Engineer: The target is a DUF1593 domain-containing protein from Bacteroidales: MKKVLFFFFFLTAWSLYSEAQVANEDKHRLIVTTDLGGTDPDDIQSMIHLLLCSNVIDIEGLISSQVWMDDPDKTAKISEVVEQFGEVLPRLNKHAEGDPSLNQLRAIIKRGQPSSNMTGVGQDKDSPGSELIISVVDKKKDQRPVWLAAWGGMNTIAQALWKVKHTRSEKDLKKFTAKIRIYDV

The starting nanobody, numbered sequentially, is: EVQLVESGGGLVQPGGSLRLSCAASGSISIFSTMAWYRQAPGKGRELVAGIFLITEKEYADSVKGRFTISRDNAKNTLYLQMNSLRPEDTAVYYCAFSDFVAGDEGDFDYWGQGTLVTVSS

Predicted structure:
């Protein structure tokens, strides 16, 4: 249920934030790290609800923090949900604009850190997920904040931050961190 | 620029409890990492528990279920509640701080002086 509560909080924060940002009507940018496929059956429902809001949220990353499955790429459950959502996309596109294509959603599914703790953070421990976070935040043509929601997988966010700290100047680190917003569910 | 002052160490019988405190001076951000390390005589320092980013906590396997780390952000103070203490917990306990995310011991720039915990009958 925490992920459902996050969804309500994020949507309400969007409404309040939009009122405070007089000239800003752009969609929020969001990356989610998730342990989808664990013991919580609500994870799938939360992912479906997020995807149904993709016409009002720019979803730029779906990062698996799952370390428990025997799935070799750890992303199969996220992919399954995205493919099911793709089956309804043509119907949604008839009634609303702004939904991503299925190929766009497929491209943002990444594996995160292979462990659930901080010992998986450090030198030579980059993951596709931590690299995606960096590349999304680094998009110079998009100056909007990037929200990082941890539905599990905070260590993937930590790896991105560790990498930036150890490869950039203090000035450039501050630019990077000023552009992110971290929400732990 | 961060100074760390530990307190709360002492002598305790096996099965007893202690609460360590670490008061931090200077600026603490949401990116800061704070941790407790310990060093027994003749051994290297080892991680006991850490807290990073907002509230993410990590514990060494040897202390899981017995120790609880917490942070009071208003007081800039890190705590370690140690329950069910064992003789093998005897060590000097150090508070460590980094102004950013930390993966291992080398990522911490600031260390306290240490507080001795002795567990013996």
């Amino acid at each position: 249920m925490k992920k459902v509560l996050f969804f309500f909080f994020f949507l309400t924060a969007w409404s309040l934030y939009s009122e405070a940002q007089v000239a800003n009507e752009d969609k929020h940018r969001l990356i989610v790290t998730t342990d989808l496929g664990g013991t919580d059956p609500d994870d799938i429902q939360s992912m479906i609800h997020l995807l149904l809001c993709s016409n009002v949220i720019d979803i730029e990353g779906l990062i698996s923090s799952q370390v428990w499955m025997d799935d070799p790429d750890k992303t199969a459950k996220i992919s399954e949900v995205v493919e099911q959502f793709g089956e309804v996309l043509p119907r949604l596109n008839k009634h609303a604009e702004g939904d991503p294509s299925l190929n766009q959603l497929r491209a943002i599914i990444k594996r995160g850190q292979p462990s659930s703790n901080m010992t998986g953070v450090g030198q030579d421990k980059d993951s596709p997920g931590s690299e995606l976070i960096i590349s999304v935040v680094d998009k110079k043509k998009d100056q909007r904040p990037v929200w990082l929601a941890a539905w599990g997988g905070m260590n993937t966010i930590a790896q991105a931050l560790w990498k930036v700290k150890h490869t950039r100047s203090e000035k450039d680190l501050k630019k990077f961190t000023a552009k992110i917003r971290i929400y732990d569910v | 620029e961060v100074q760390l002052v530990e307190s709360g160490g002492g002598l305790v019988q096996p099965g007893g409890s202690l609460r360590l405190s670490c008061a931090a001076s200077g600026s603490i951000s949401i990116f800061s990492t704070m941790a407790w390390y310990r060093q027994a005589p003749g051994k290297g320092r080892e991680l006991v528990a850490g807290i990073f980013l907002i509230t993410e906590k990590e514990y060494a396997d040897s202390v899981k279920g017995r120790f609880t780390i917490s942070r009071d952000n208003a007081k800039n103070t890190l705590y370690l509640q140690m329950n069910s203490l064992r003789p093998e917990d005897t060590a000097v306990y150090y508070c460590a701080f980094s102004d950013f995310v930390a993966g291992d011991e080398g990522d911490f720039d600031y260390w306290g002086q240490g507080t001795l915990v002795t567990v013996s009958s």

Analyst: Every structure and binding outcome here is predicted, and none is measured.

Engineer: The first candidate has valine in place of Thr55 in CDR2 and proline in place of Gly103 in CDR3. Thr55 only grazes target Asp184, and Gly103 grazes Met118, Val121 and Trp162. What happens?

Analyst: Predicted affinity rises, making this the incumbent. Both new residues pack against those same partners, and binder Leu53 reaches target Ile157, though CDR3 loses polar links to Lys165 and Trp162. Fuller packing probably outweighs that loss, but neither change can be credited alone.

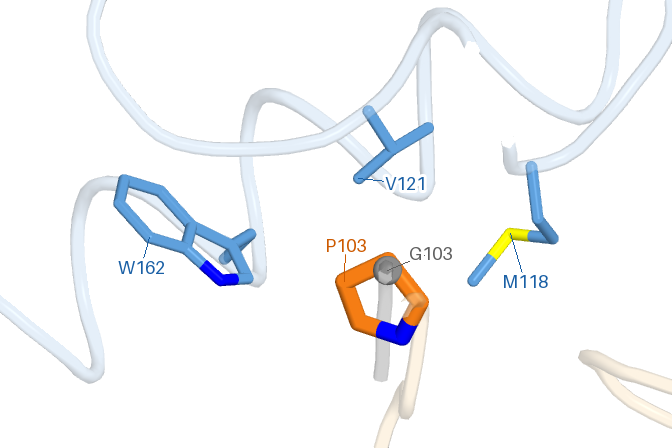
Proline in place of Gly103 beside target Met118, Val121 and Trp162, with the old residue gray, the new orange and the target blue. The close-ups each come from a single predicted structure, whose polar contacts are dashed; the discussion ignores those that don't recur across predictions.

Engineer: What about tyrosine in place of Phe100, the CDR3 ring lying against target Leu161, Lys165, Leu173 and Thr177?

Analyst: It is predicted to bind more weakly. Tyrosine hydrogen-bonds to the Leu161 backbone but leaves Thr177, and binder Phe52 loses target Ala158. The hydroxyl probably suits this largely nonpolar helical patch poorly.

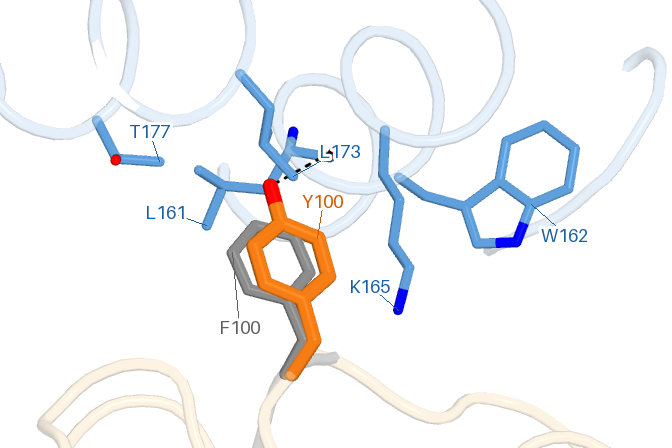
Tyrosine in place of Phe100, with target Leu161, Lys165, Leu173 and Thr177.

Engineer: And glutamate in place of CDR3's Asp107, which just brushes target His166?

Analyst: That is a better predicted binder and becomes the incumbent. Glu107 hydrogen-bonds to target Trp162 and His166. The extra methylene likely brings the same charge within reach of both.

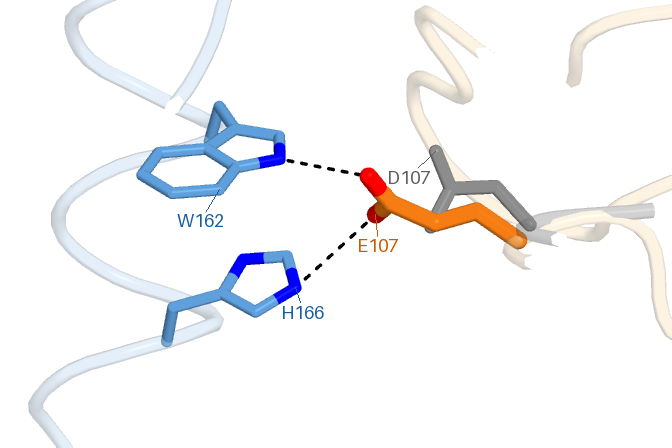
Glutamate in place of Asp107, with target Trp162 and His166.

Engineer: Next is asparagine in place of Glu58, with tyrosine in place of Phe100 on its helical patch. Glu58, in CDR2, rests against target Asn117 and Met118 and hydrogen-bonds to the latter's backbone.

Analyst: Predicted affinity falls. Asn58 keeps only the Met118 packing, and Tyr100 loses target Leu161 and Thr177. A new salt bridge from binder Glu107 to target Lys165 does not compensate. Tyrosine, already unfavorable alone, may be explanation enough.

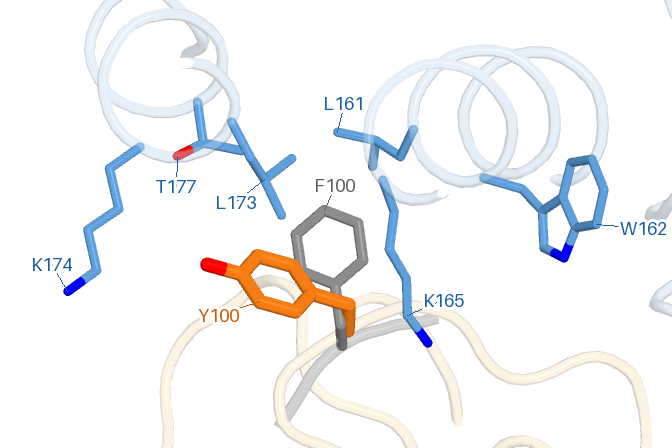
Tyrosine in place of Phe100, near target Leu161, Lys165, Leu173 and Thr177.

Engineer: Suppose asparagine in place of Glu58 comes instead with serine in place of Ile54, a CDR2 residue without a stable target contact?

Analyst: Predicted affinity is about level, so the incumbent stays. Ser54 finds no steady partner, Asn58 keeps only target Asn117, and binder Phe31 gains target Ile180. The Glu58 hydrogen bond seems dispensable here.

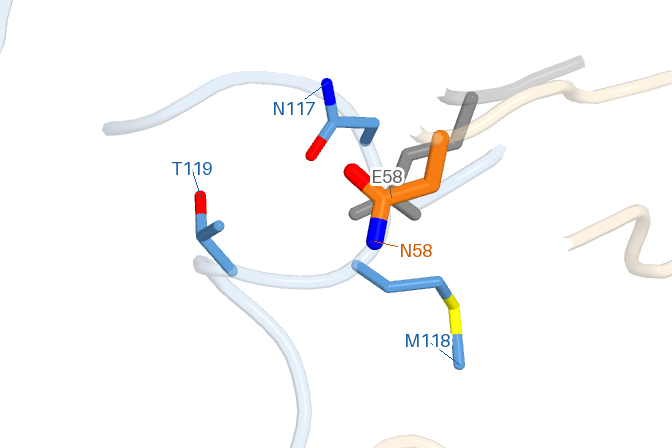
Asparagine in place of Glu58, with target Asn117, Met118 and Thr119.

Engineer: How about leucine in place of Phe31, plus tyrosine in place of Phe100? Phe31, in CDR1, lies against target Leu161, Thr177 and Ile182, adjoining Phe100's patch.

Analyst: This candidate is a poorer predicted binder. Leu31 loses Ile182, and Tyr100 again loses Leu161 and Thr177. Thinner packing is a plausible cause, though leucine's share is unclear.

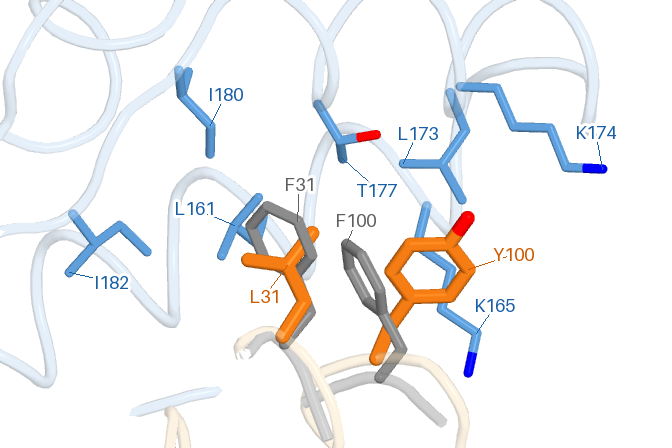
Leucine in place of Phe31 and tyrosine in place of Phe100, with target Leu161, Leu173, Thr177 and Ile182.

Engineer: CDR2's Leu53 touches target Met154, Ile157, Ala158 and Leu161. What does methionine in place of Leu53 do?

Analyst: Predicted binding is much the same, and the incumbent stands. Methionine trades Ile157 and Ala158 for target Ile182, apparently exchanging one adequate hydrophobic fit for another.

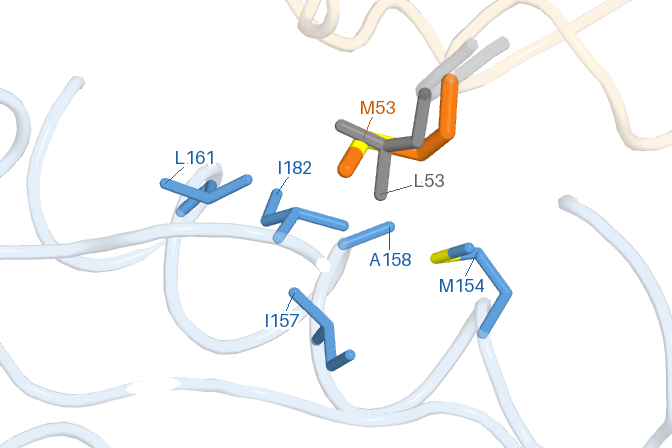
Methionine in place of Leu53, with target Met154, Ile157, Ala158, Leu161 and Ile182.

Engineer: Take glycine in place of Glu56 in CDR2 and asparagine in place of Ser98 in CDR3. Glu56 leans on target Met154, while Ser98 skims Lys165.

Analyst: Predicted affinity falls sharply. Gly56 hardly reaches Met154, and Asn98 has no lasting contact. Glycine removes packing and may loosen the loop, but the changes' effects cannot be separated.

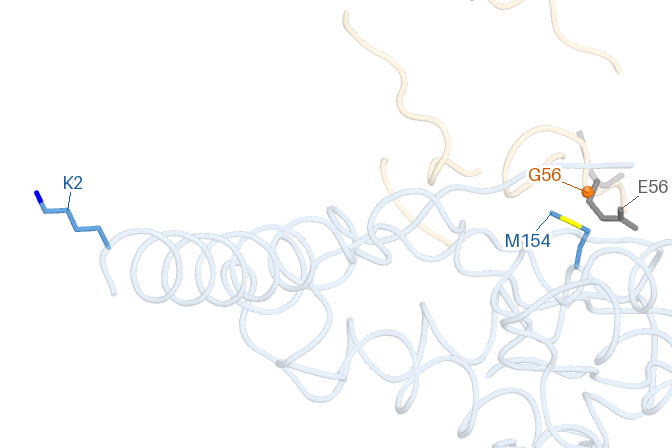
Glycine in place of Glu56, with target Lys2 and Met154.

Engineer: What of serine in place of Ile54 with proline in place of Lys57? Neither old CDR2 residue steadily touches the target.

Analyst: The pair is predicted to bind more tightly and joins the incumbent. Ser54 hydrogen-bonds to target Asp184 through both backbone and side chain. Binder Val55 gains target Asn117 and Met118, and binder Phe31 gains Ile180, while the binder's Phe52 and Leu53 shed some packing. Pro57 has no steady partner. Since serine made no such bonds earlier, proline may reshape the loop to position it, though no candidate isolates proline.

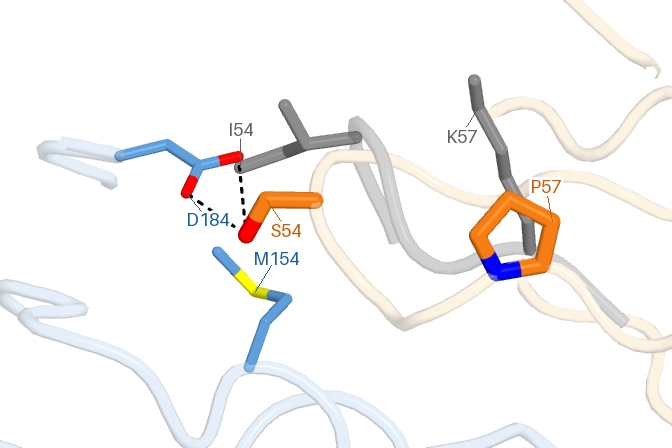
Serine in place of Ile54 and proline in place of Lys57, with target Met154 and Asp184 and the old binder laid onto the new pose.

Engineer: Binder Phe31 now contacts target Leu161, Thr177, Ile180 and Ile182. How does glutamine in place of Phe31 fare?

Analyst: It is a poorer predicted binder. Gln31 merely grazes Ile182. A polar amide probably cannot cover this hydrophobic surface, and new polar links from CDR3 to target Lys165 do not make up for it.

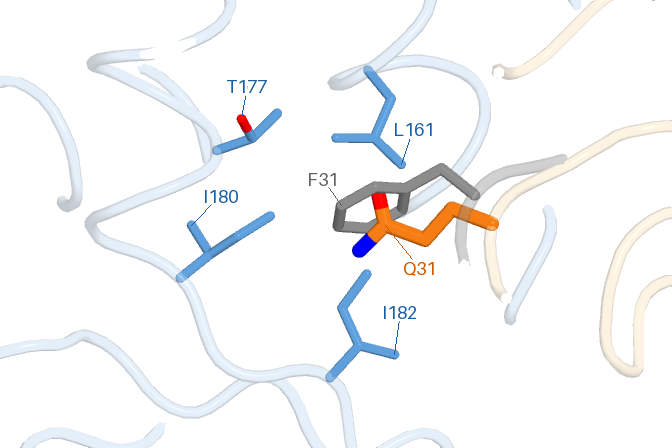
Glutamine in place of Phe31, with target Leu161, Thr177, Ile180 and Ile182.

Engineer: Consider asparagine in place of Glu56 and methionine in place of Phe100. Glu56 now hydrogen-bonds to target Ser116 and packs against it and Asn117, while Phe100 holds its usual patch.

Analyst: This is predicted to bind far more weakly. No reliable pose emerges, so contacts cannot explain it. Losing the ring, shortening residue 56 or both could be responsible.

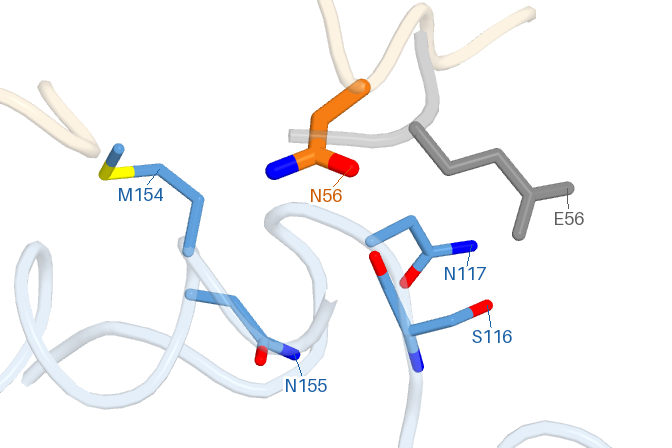
Asparagine in place of Glu56, laid onto the incumbent's pose, with target Ser116, Asn117, Met154 and Asn155.

Engineer: And tryptophan in place of Phe100 on that patch, with arginine in place of Glu107, the partner of target Trp162 and His166?

Analyst: Predicted affinity falls steeply, and the binder's placement is again uncertain. Tryptophan may be too bulky, and arginine replaces a hydrogen-bond acceptor with a positive donor, but neither is tested alone.

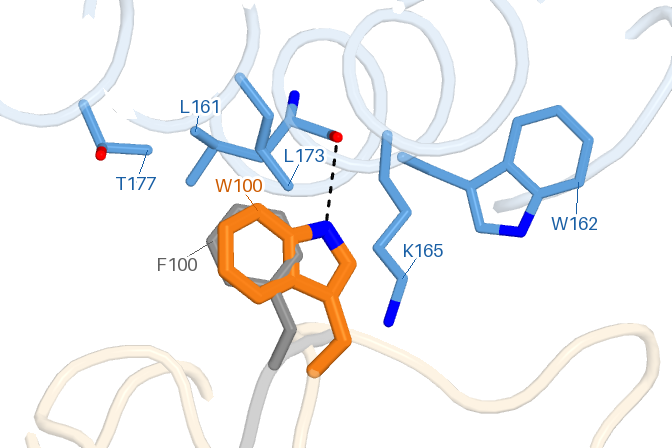
Tryptophan in place of Phe100, with target Leu161, Trp162, Lys165, Leu173 and Thr177.

Engineer: In CDR3, Val101 sits against target Ala158, Leu161 and Trp162, and Ala102 brushes Met118. What about serine in place of Val101 and valine in place of Ala102?

Analyst: That is a far poorer predicted binder. Ser101 shifts to target Lys165, and Val102 meets Val121. CDR3 gains polar links to Lys165, but binder Ser54, Glu56 and Pro103 each lose an interaction. A missing hydrophobic anchor or added bulk beside it may displace the interface.

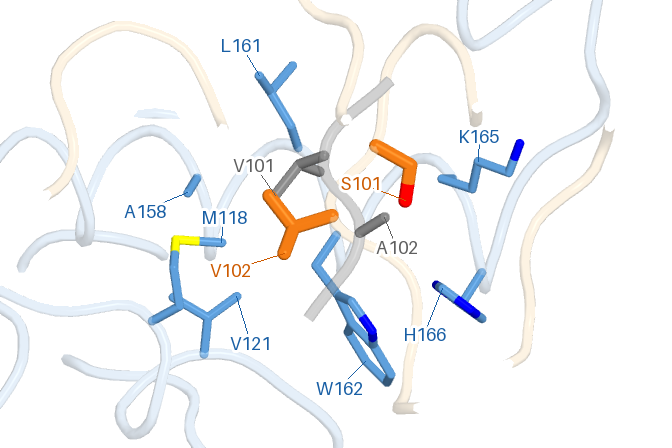
Serine in place of Val101 and valine in place of Ala102, with target Val121, Ala158, Leu161, Trp162 and Lys165.

Engineer: What does leucine in place of Phe31 do alone, where the ring meets target Leu161, Thr177, Ile180 and Ile182?

Analyst: Predicted affinity is essentially unchanged, and the incumbent remains. Leucine only skims Leu161, Thr177 and Ile182, so contacts do not explain the tolerance. Compared with glutamine, it suggests that nonpolar character matters more here than the ring.

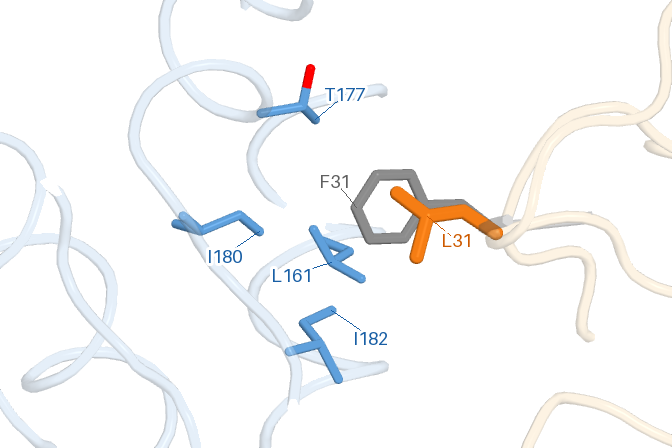
Leucine in place of Phe31, with target Leu161, Thr177, Ile180 and Ile182.

Engineer: And leucine in place of Phe100, against target Leu161, Lys165, Leu173 and Thr177?

Analyst: It is predicted to bind much more weakly, with no trustworthy pose. Hydrophobicity alone seems insufficient here, and phenylalanine's size and flat shape probably matter.

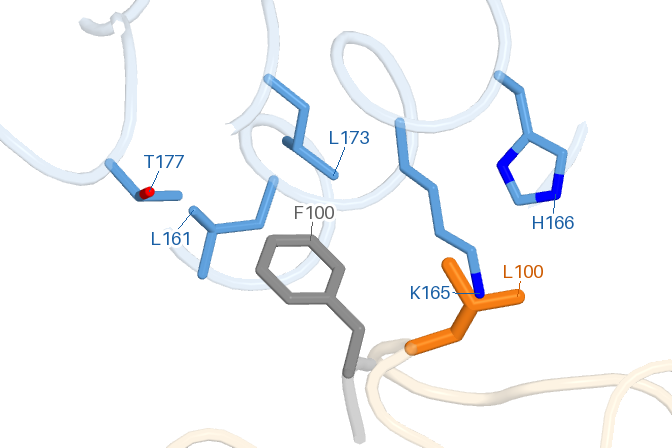
Leucine in place of Phe100, laid onto the incumbent's pose, with target Leu161, Lys165, Leu173 and Thr177.

Engineer: Which design is best overall?

Analyst: The incumbent, carrying Ser54, Val55, Pro57, Pro103 and Glu107, is a far better predicted binder than the start, with a confidently modelled interface: EVQLVESGGGLVQPGGSLRLSCAASGSISIFSTMAWYRQAPGKGRELVAGIFLSVEPEYADSVKGRFTISRDNAKNTLYLQMNSLRPEDTAVYYCAFSDFVAPDEGEFDYWGQGTLVTVSS

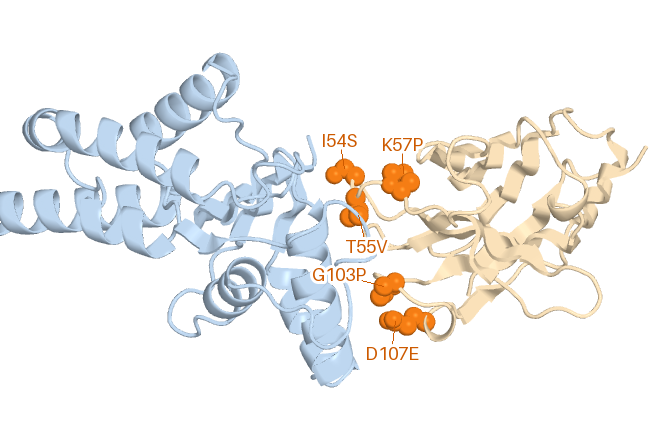
The final complex, with the target pale blue, the binder pale orange and side chains differing from the start as orange spheres.

Engineer: What does this target want from a binder?

Analyst: The predictions favor a hydrophobic core against the target's helices: phenylalanine at binder position 100, a nonpolar residue at 31, leucine or methionine at 53, and probably valine at 101. At the edge, they favor Glu107 reaching target Trp162 and His166. Paired changes support the binder's Val55 and Pro103 for packing, Ser54 with Pro57 for bonding to target Asp184, and keeping Glu56 beside target Ser116.

They disfavor tyrosine or leucine at binder position 100 and glutamine at 31. On paired evidence only, they also disfavor methionine or tryptophan at 100, a shorter residue at 56, arginine at 107, and serine at 101 with valine at 102. Extra polar links to target Lys165 do not appear to repay lost hydrophobic packing.